Side-chain substitutions in a minibinder against a Nitrosovibrio monooxygenase

The target was the antibiotic biosynthesis monooxygenase from Nitrosovibrio sp. Nv17.

Target sequence: MVLYFVASMATPATRRGRPFGPGVRAMLAVIYRWKLHAGKEKAFIQAWSRMTALVRRHHGSRGSRLHKAGDETYLAYAQWPDRQTFMAFLAHAPTPAEARLLQSMQDCTKQSFERMEMDMVAGRLDAP

Starting binder sequence: MRRRREEDHVDEENEEKLKAIVRRKEEEIIRFLRRQGATERTLRLFRKRFKKVMDYMFKYRLHYEFKSAIEALMEIFLSRIRAQR

Co-folded model of the target and the binder:
Amino acid sequence: MVLYFVASMATPATRRGRPFGPGVRAMLAVIYRWKLHAGKEKAFIQAWSRMTALVRRHHGSRGSRLHKAGDETYLAYAQWPDRQTFMAFLAHAPTPAEARLLQSMQDCTKQSFERMEMDMVAGRLDAP
Amino acid sequence: MRRRREEDHVDEENEEKLKAIVRRKEEEIIRFLRRQGATERTLRLFRKRFKKVMDYMFKYRLHYEFKSAIEALMEIFLSRIRAQR
């Protein structure tokens, strides 16, 4: 699966557009989804929580929420101040601590899905 | 279980295939960035950062992260080149 995935990477001919509107700075939202191996839920949540804390502390994330979406399916909603900050995170060399947490999440994961990126255009959520 | 001898051999073979694919993708990106006006100094910087990031990705076998890291590196350098025009 990984070999196919990397080999099929698209050329950069078409990209998501820039945020719209003059003077508007759109916050980036990202959705991740995983299907976990049965019995690995607690281990995944623990690694995800520690990883998310590091990402917020060191990489400029505005935080994330993890949700159970049925049948061992988990979905995270994450916020970033802008796309540049998110790209810098994706392109950094992970520290050993980050790498171990990502490995733990990988080991719990039966299937990982392509992330969805969204520009925030309005918000009316209360604080959790 | 986790480190059976047969699985280690298959993992090493797949890892070598993946390294070849990543090297090919790196060269594809270099050609693209050059067409976009990258200087040779910018291309040398890209190669250095690409190697550093991907060496860590391979060391820790973060295979689910490879595509995102490669795409992000390309986007960052493309943005840098366009900002210099």

The structures were computed rather than measured, so every effect on binding described here is a prediction.

The first variant was Y60W/E75L. In the binder's second helix, Y60 lay against target P96 and A99 and made a backbone hydrogen bond to Q103, while E75, in the third helix, touched target M87 and formed a salt bridge with R83. The variant showed much poorer predicted binding, and the starting design remained the parent sequence. W60 kept the tyrosine's contacts and also leaned on Q103, but L75 reached only M87. Giving up R83 with nothing in return is a plausible cause, although the bulkier tryptophan may have shared the blame.

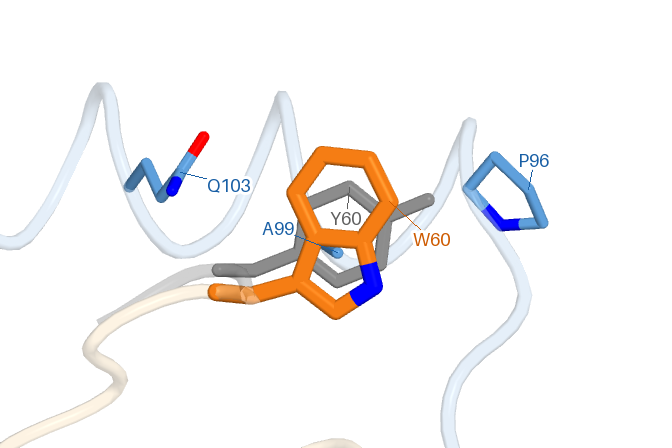
Y60W beside target P96, A99 and Q103, with the old side chain in gray, the new one in orange and the target's residues in blue. Here and below, any dashes link polar atoms that lie close in one sampled model; the description keeps to bonds found in a majority of the models.

E65D/I76L changed the third helix, where E65 rested on target L102 and I76 on target M87. Predicted affinity sank far below that of the parent sequence. The binder shifted on the target, with D65 only grazing R115 and L76 only brushing Q84, A88 and A91. Binder L62 also left target P94, and S68 left L90. Both substitutions look conservative, but aspartate is a methylene shorter and leucine branches at a different carbon, and either change of shape could have spoiled a close fit.

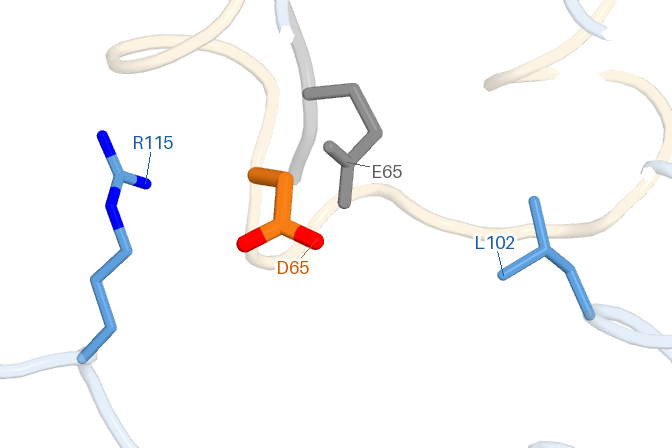
E65D with target L102 and R115.

In V22I/L73K, the first-helix valine had been in slight contact with target V6, and the third-helix leucine had sat against target A91. Benchmarked against the parent sequence, the variant ranked far lower for predicted binding. It could not be placed reliably on the target, so there were no new contacts to read. I suspect the cost of putting a charged lysine against a small nonpolar residue, though V22I was not tested separately.

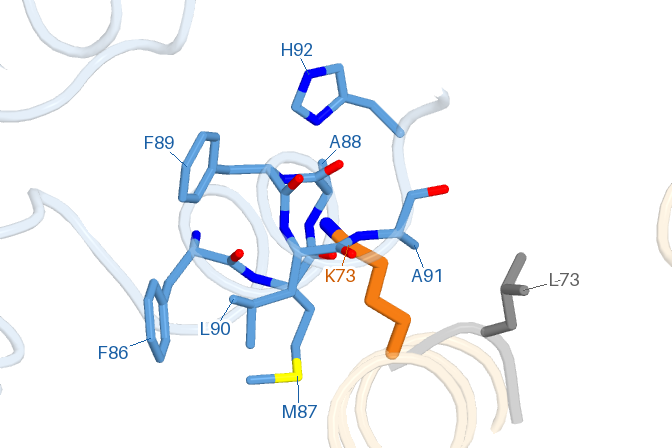
L73K laid onto the parent's pose, beside the target stretch from F86 to H92.

N14L/Y56W replaced a first-helix asparagine that just reached target L3 and a second-helix tyrosine that covered target A93 and P94. By the model's reckoning, it was about as good a binder as the parent sequence, which was retained. L14 settled against L3 and W56 extended to P96, while binder L62 exchanged target P94 for Q103. There was evidently room for the larger ring, but the added hydrophobic contact brought no clear return.

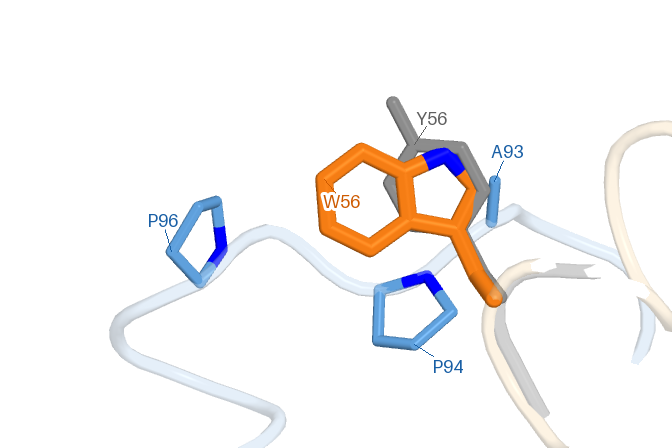
Y56W with target A93, P94 and P96.

In M57L/E75Y, the second-helix methionine had made only glancing contact with target H92 and P94, and E75 had held the salt bridge to target R83. This variant showed better predicted binding and became the parent sequence. L57 sat firmly on P94, and Y75 lay along R83, Q84 and M87. Binder I76 gained target A88 and L62 moved from P94 to Q103, though S68 lost L90. A tyrosine ring can cover the aliphatic parts of arginine and glutamine, which may have made up for the salt bridge, and leucine may have fitted the proline better than a flexible methionine. The gain belonged to the pair.

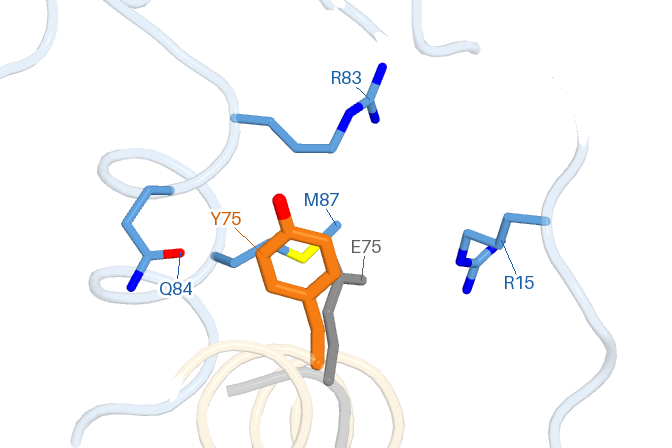
E75Y with target R15, R83, Q84 and M87.

E65Y/K67E returned to the third helix. E65 now touched target L102 only lightly, and K67 lay across target F5 and M9 with a salt bridge to E114. Affinity was predicted to stay roughly level, so the parent sequence stood. Y65 made fuller contact with L102, while E67 kept F5 but lost M9 and the salt bridge. Binder Y64 gained a backbone hydrogen bond to target Q106, H63 packed less against that residue, and E71 came near the like charge of target E117. Either gains and losses cancelled or the lysine's salt bridge was worth little.

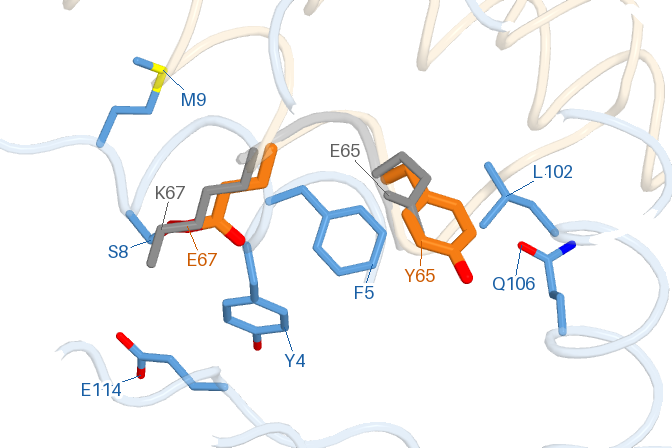
K67E and E65Y among target residues including F5, M9, L102, Q106 and E114.

Y60D/Y75I replaced the tyrosine covering target P96, A99 and Q103 and the one covering target R83, Q84 and M87. It ranked far below the parent sequence for predicted binding, and no dependable binding mode emerged. Aspartate would put a short, charged group on a largely nonpolar patch, and isoleucine has neither the ring's breadth nor a charge for R83. Both variants with an aliphatic residue at 75 fared badly, but both also changed position 60, so the two effects could not be separated.

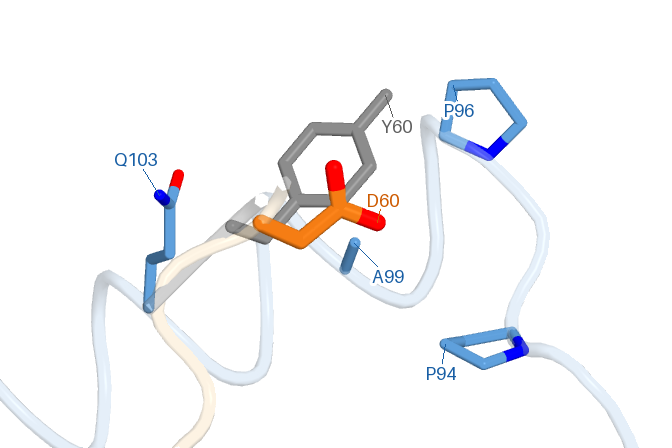
Y60D laid onto the parent's pose, near target P94, P96, A99 and Q103.

In L18E/A72R, the first-helix leucine had rested on target V2 and V6, and the third-helix alanine had been tucked against target M87, L90 and A91. The model made this a much weaker binder than the parent sequence and gave it no trustworthy placement. Each substitution brought charge into a hydrophobic contact, and arginine was probably also too large for the space at 72. Either could have been enough.

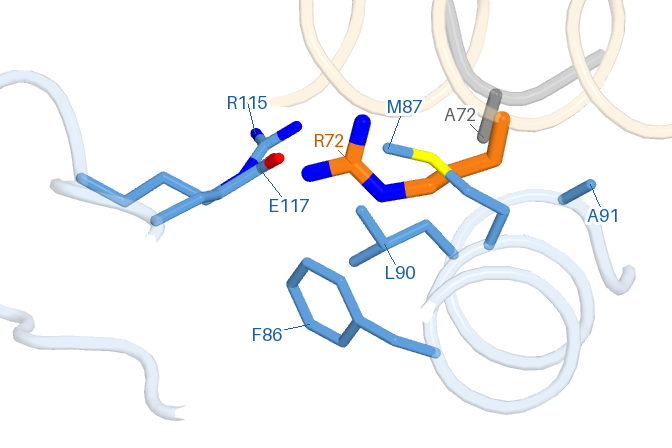
A72R laid onto the parent's pose, with target residues including M87, L90, A91 and R115.

Y75E/R80K restored the original glutamate in place of the tyrosine on target R83, Q84 and M87, and changed a third-helix arginine that had no lasting target contact. The variant showed essentially unchanged predicted binding and was not carried forward. E75 recovered the R83 salt bridge and touched M87, while K80 made no persistent contact. Binder S68 regained target L90, and I76 lost A88. Glutamate and tyrosine thus seemed to be comparable ways of engaging R83. That hints that L57 supplied much of the earlier gain, although R80K kept this from being a clean test.

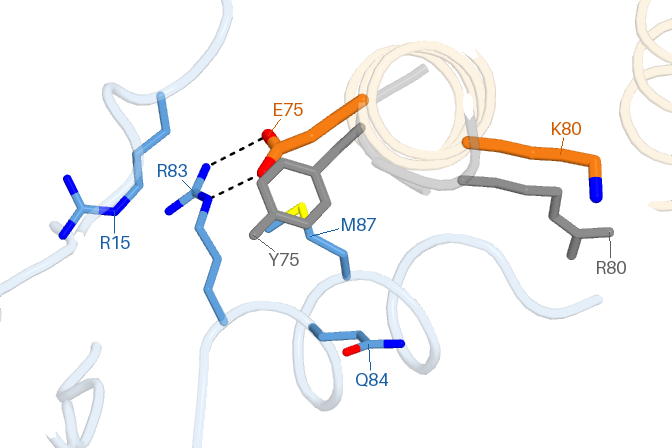
Y75E and R80K with target R15, R83, Q84 and M87.

H63F/K67G altered the start of the third helix, where H63 touched target Q106 and made a backbone hydrogen bond to it, and K67 engaged target F5, M9 and E114. Modelled affinity stayed about level with the parent sequence, which was kept. F63 preserved the hydrogen bond and reached target V2, whereas G67 merely skimmed M9. Binder S68 gained target L90, and E71 lost M9 and approached E117. A bond made through the backbone can survive a change of side chain, which probably explains the tolerance at 63. The lysine at 67 had now been removed twice without evident net cost.

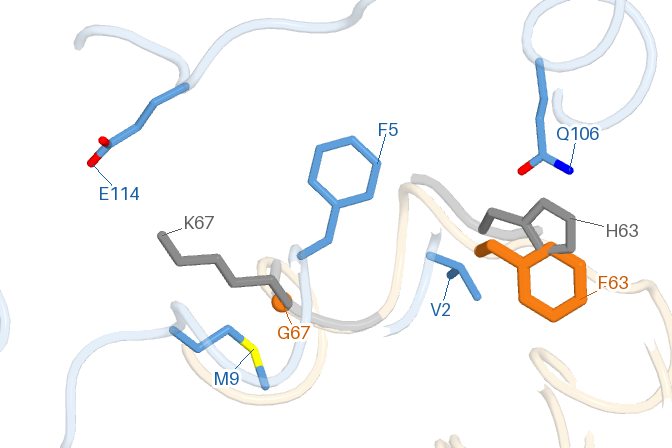
H63F and K67G with target V2, F5, M9, Q106 and E114.

In F32L/Y64K, the first-helix phenylalanine had touched target P12, and the third-helix tyrosine had spanned target Q106, T109 and S112. The variant ranked about equally with the parent sequence for predicted binding and did not replace it. L32 had no stable partner, K64 retained only Q106, and binder H63 no longer lay against Q106. Since contacts were lost without obvious compensation, these two rings probably contributed less than their size suggested.

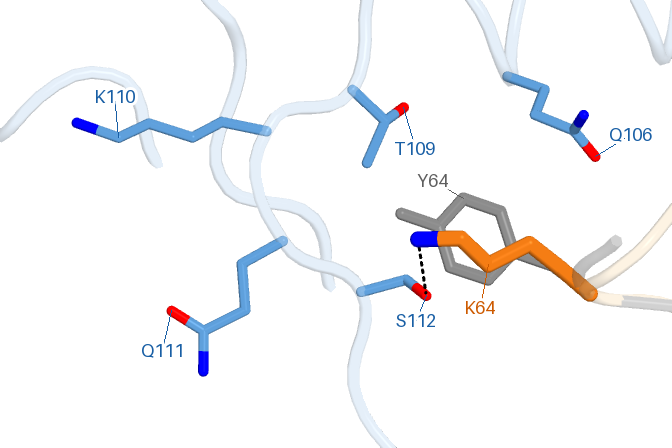
Y64K beside target Q106 and the stretch from T109 to S112.

K25R/L73Y changed a first-helix lysine that touched target M9 and hydrogen-bonded to its backbone, along with the leucine on target A91. By the model's estimate it bound about as well as the parent sequence, which again stood. R25 made no lasting contact, while Y73 stayed on A91 and added a hydrogen bond to its backbone. Binder S68 gained target L90, but F32 and M74 lost P12, and K52 lost A93. The new bond may have offset those losses. Position 73 could evidently take a large, uncharged side chain, so size alone was unlikely to explain the earlier lysine result.

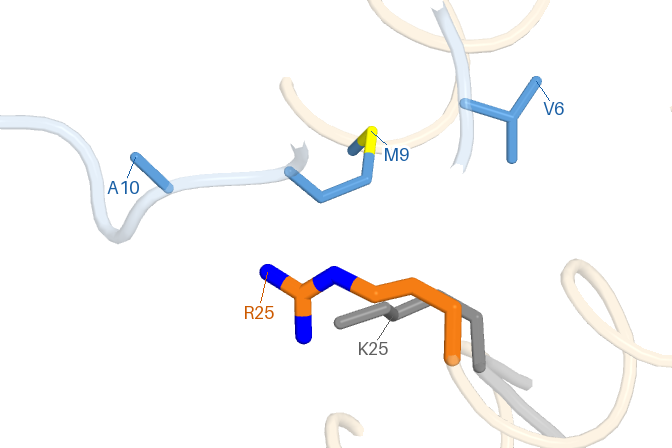
K25R with target V6, M9 and A10.

In K17R/L62E, the first-helix lysine had lain against target L3, and the leucine, in the loop between the second and third helices, had nestled among target A99, L102 and Q103. Predicted binding was much poorer than for the parent sequence. R17 let go of L3, and E62 traded the leucine's packing for a hydrogen bond to Q106. The binder shifted, bringing Y56 onto target A99 and breaking the backbone hydrogen bonds from Y60 to Q103 and from R61 and H63 to Q106. The likeliest reading is that L62 anchored the loop and held those bonds in register, though K17R may have contributed.

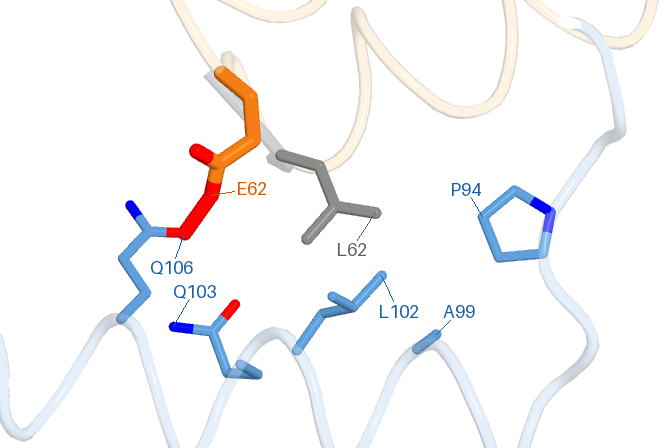
L62E with target P94, A99, L102, Q103 and Q106.

V53T/A72G replaced the second-helix valine on target A93 and the alanine against target M87, L90 and A91. Its predicted affinity rose above that of the parent sequence, and it became the new parent. T53 kept the A93 contact and hydrogen-bonded to the backbone of both A91 and A93. G72 only grazed the alanine's former partners, and binder S68 regained target L90. Threonine has nearly the shape of valine, so it could plausibly satisfy exposed backbone groups without disturbing the fit. Glycine may have let the third helix settle closer, but neither substitution was tried alone.

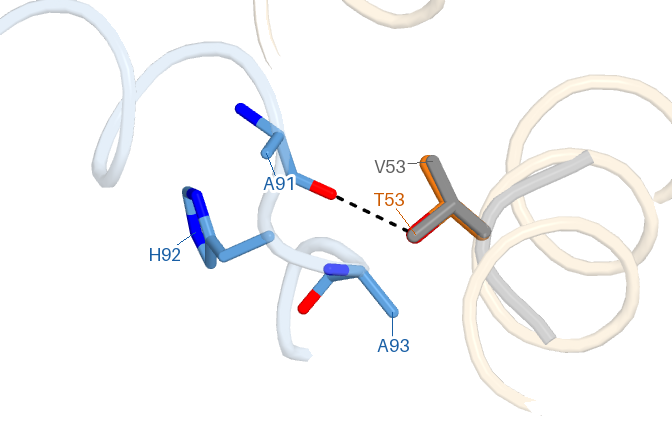
V53T with target A91, H92 and A93.

A69I/R82M changed two lightly engaged third-helix residues, with A69 just reaching target L90 and A91, and R82 just reaching target F20. Against the updated parent sequence, it ranked far lower for predicted binding. I69 met target P94, and M82 had no consistent contact. Binder R49 gained a hydrogen bond to the backbone of target A91, but T53 lost its bonds to A91 and A93, and K52 left A93. The branched isoleucine probably wedged the second helix away from that part of the target, although an effect of R82M could not be excluded.

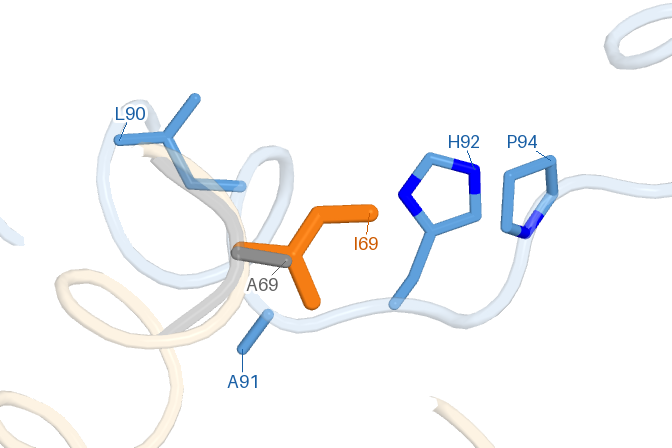
A69I with target L90, A91, H92 and P94.

H9N/R24E changed two first-helix residues, neither in sustained contact with the target. The model judged it about as good a binder as the parent sequence, which stayed in place. N9 and E24 made no lasting contacts either, which probably explains why even a charge reversal had so little effect.

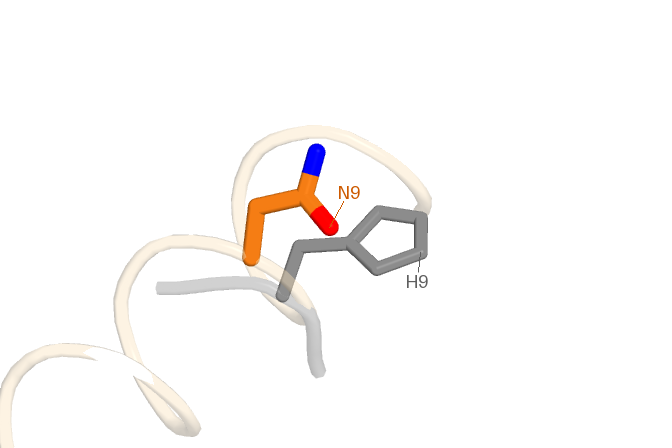
H9N, with no target residue close enough to be drawn.

The best design of the run was therefore V53T/M57L/A72G/E75Y. It was predicted to bind better than the starting design, and its interface was modelled with confidence.

Final binder sequence: MRRRREEDHVDEENEEKLKAIVRRKEEEIIRFLRRQGATERTLRLFRKRFKKTMDYLFKYRLHYEFKSAIEGLMYIFLSRIRAQR

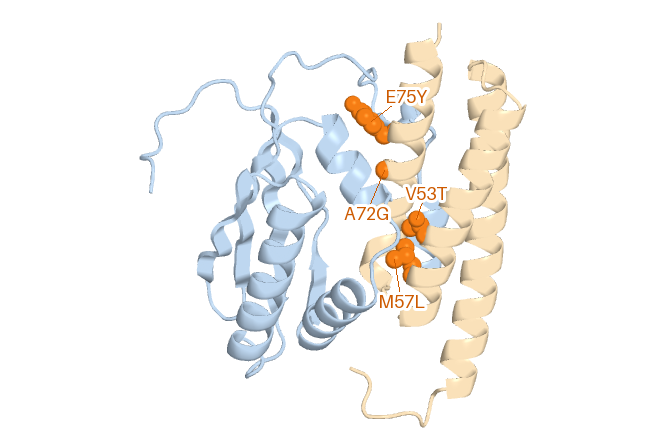
The whole final complex, with the target in pale blue, the binder in pale orange and the side chains that differ from the start as orange spheres.

Because the substitutions came in pairs, the lessons for single positions remain inferences. The predictions favored a close, mostly nonpolar fit along the target from M87 to Q106. On the binder, that meant leucine at 57 against target P94, an aromatic ring at 56, tyrosine at 60 over P96 and A99, and leucine at 62 supporting the loop's backbone hydrogen bonds to Q103 and Q106. They also favored threonine at 53 for the backbone of target A91 and A93, very small residues at 69 and 72, leucine or tyrosine at 73, and isoleucine at 76. Position 75 did best when it engaged target R83, through either tyrosine or glutamate, and the first helix kept L18 on target V6.

The features to avoid, on these predictions, were charge at the nonpolar contacts made by binder positions 18, 60, 62, 72 and 73, bulk at 69 or 72, an aliphatic residue at 75, and the combination of aspartate at 65 with leucine at 76. Binder positions 25, 32, 63, 64 and 67 were more forgiving despite touching the target, and extra hydrophobic contact from 14 and 56 brought no clear predicted gain.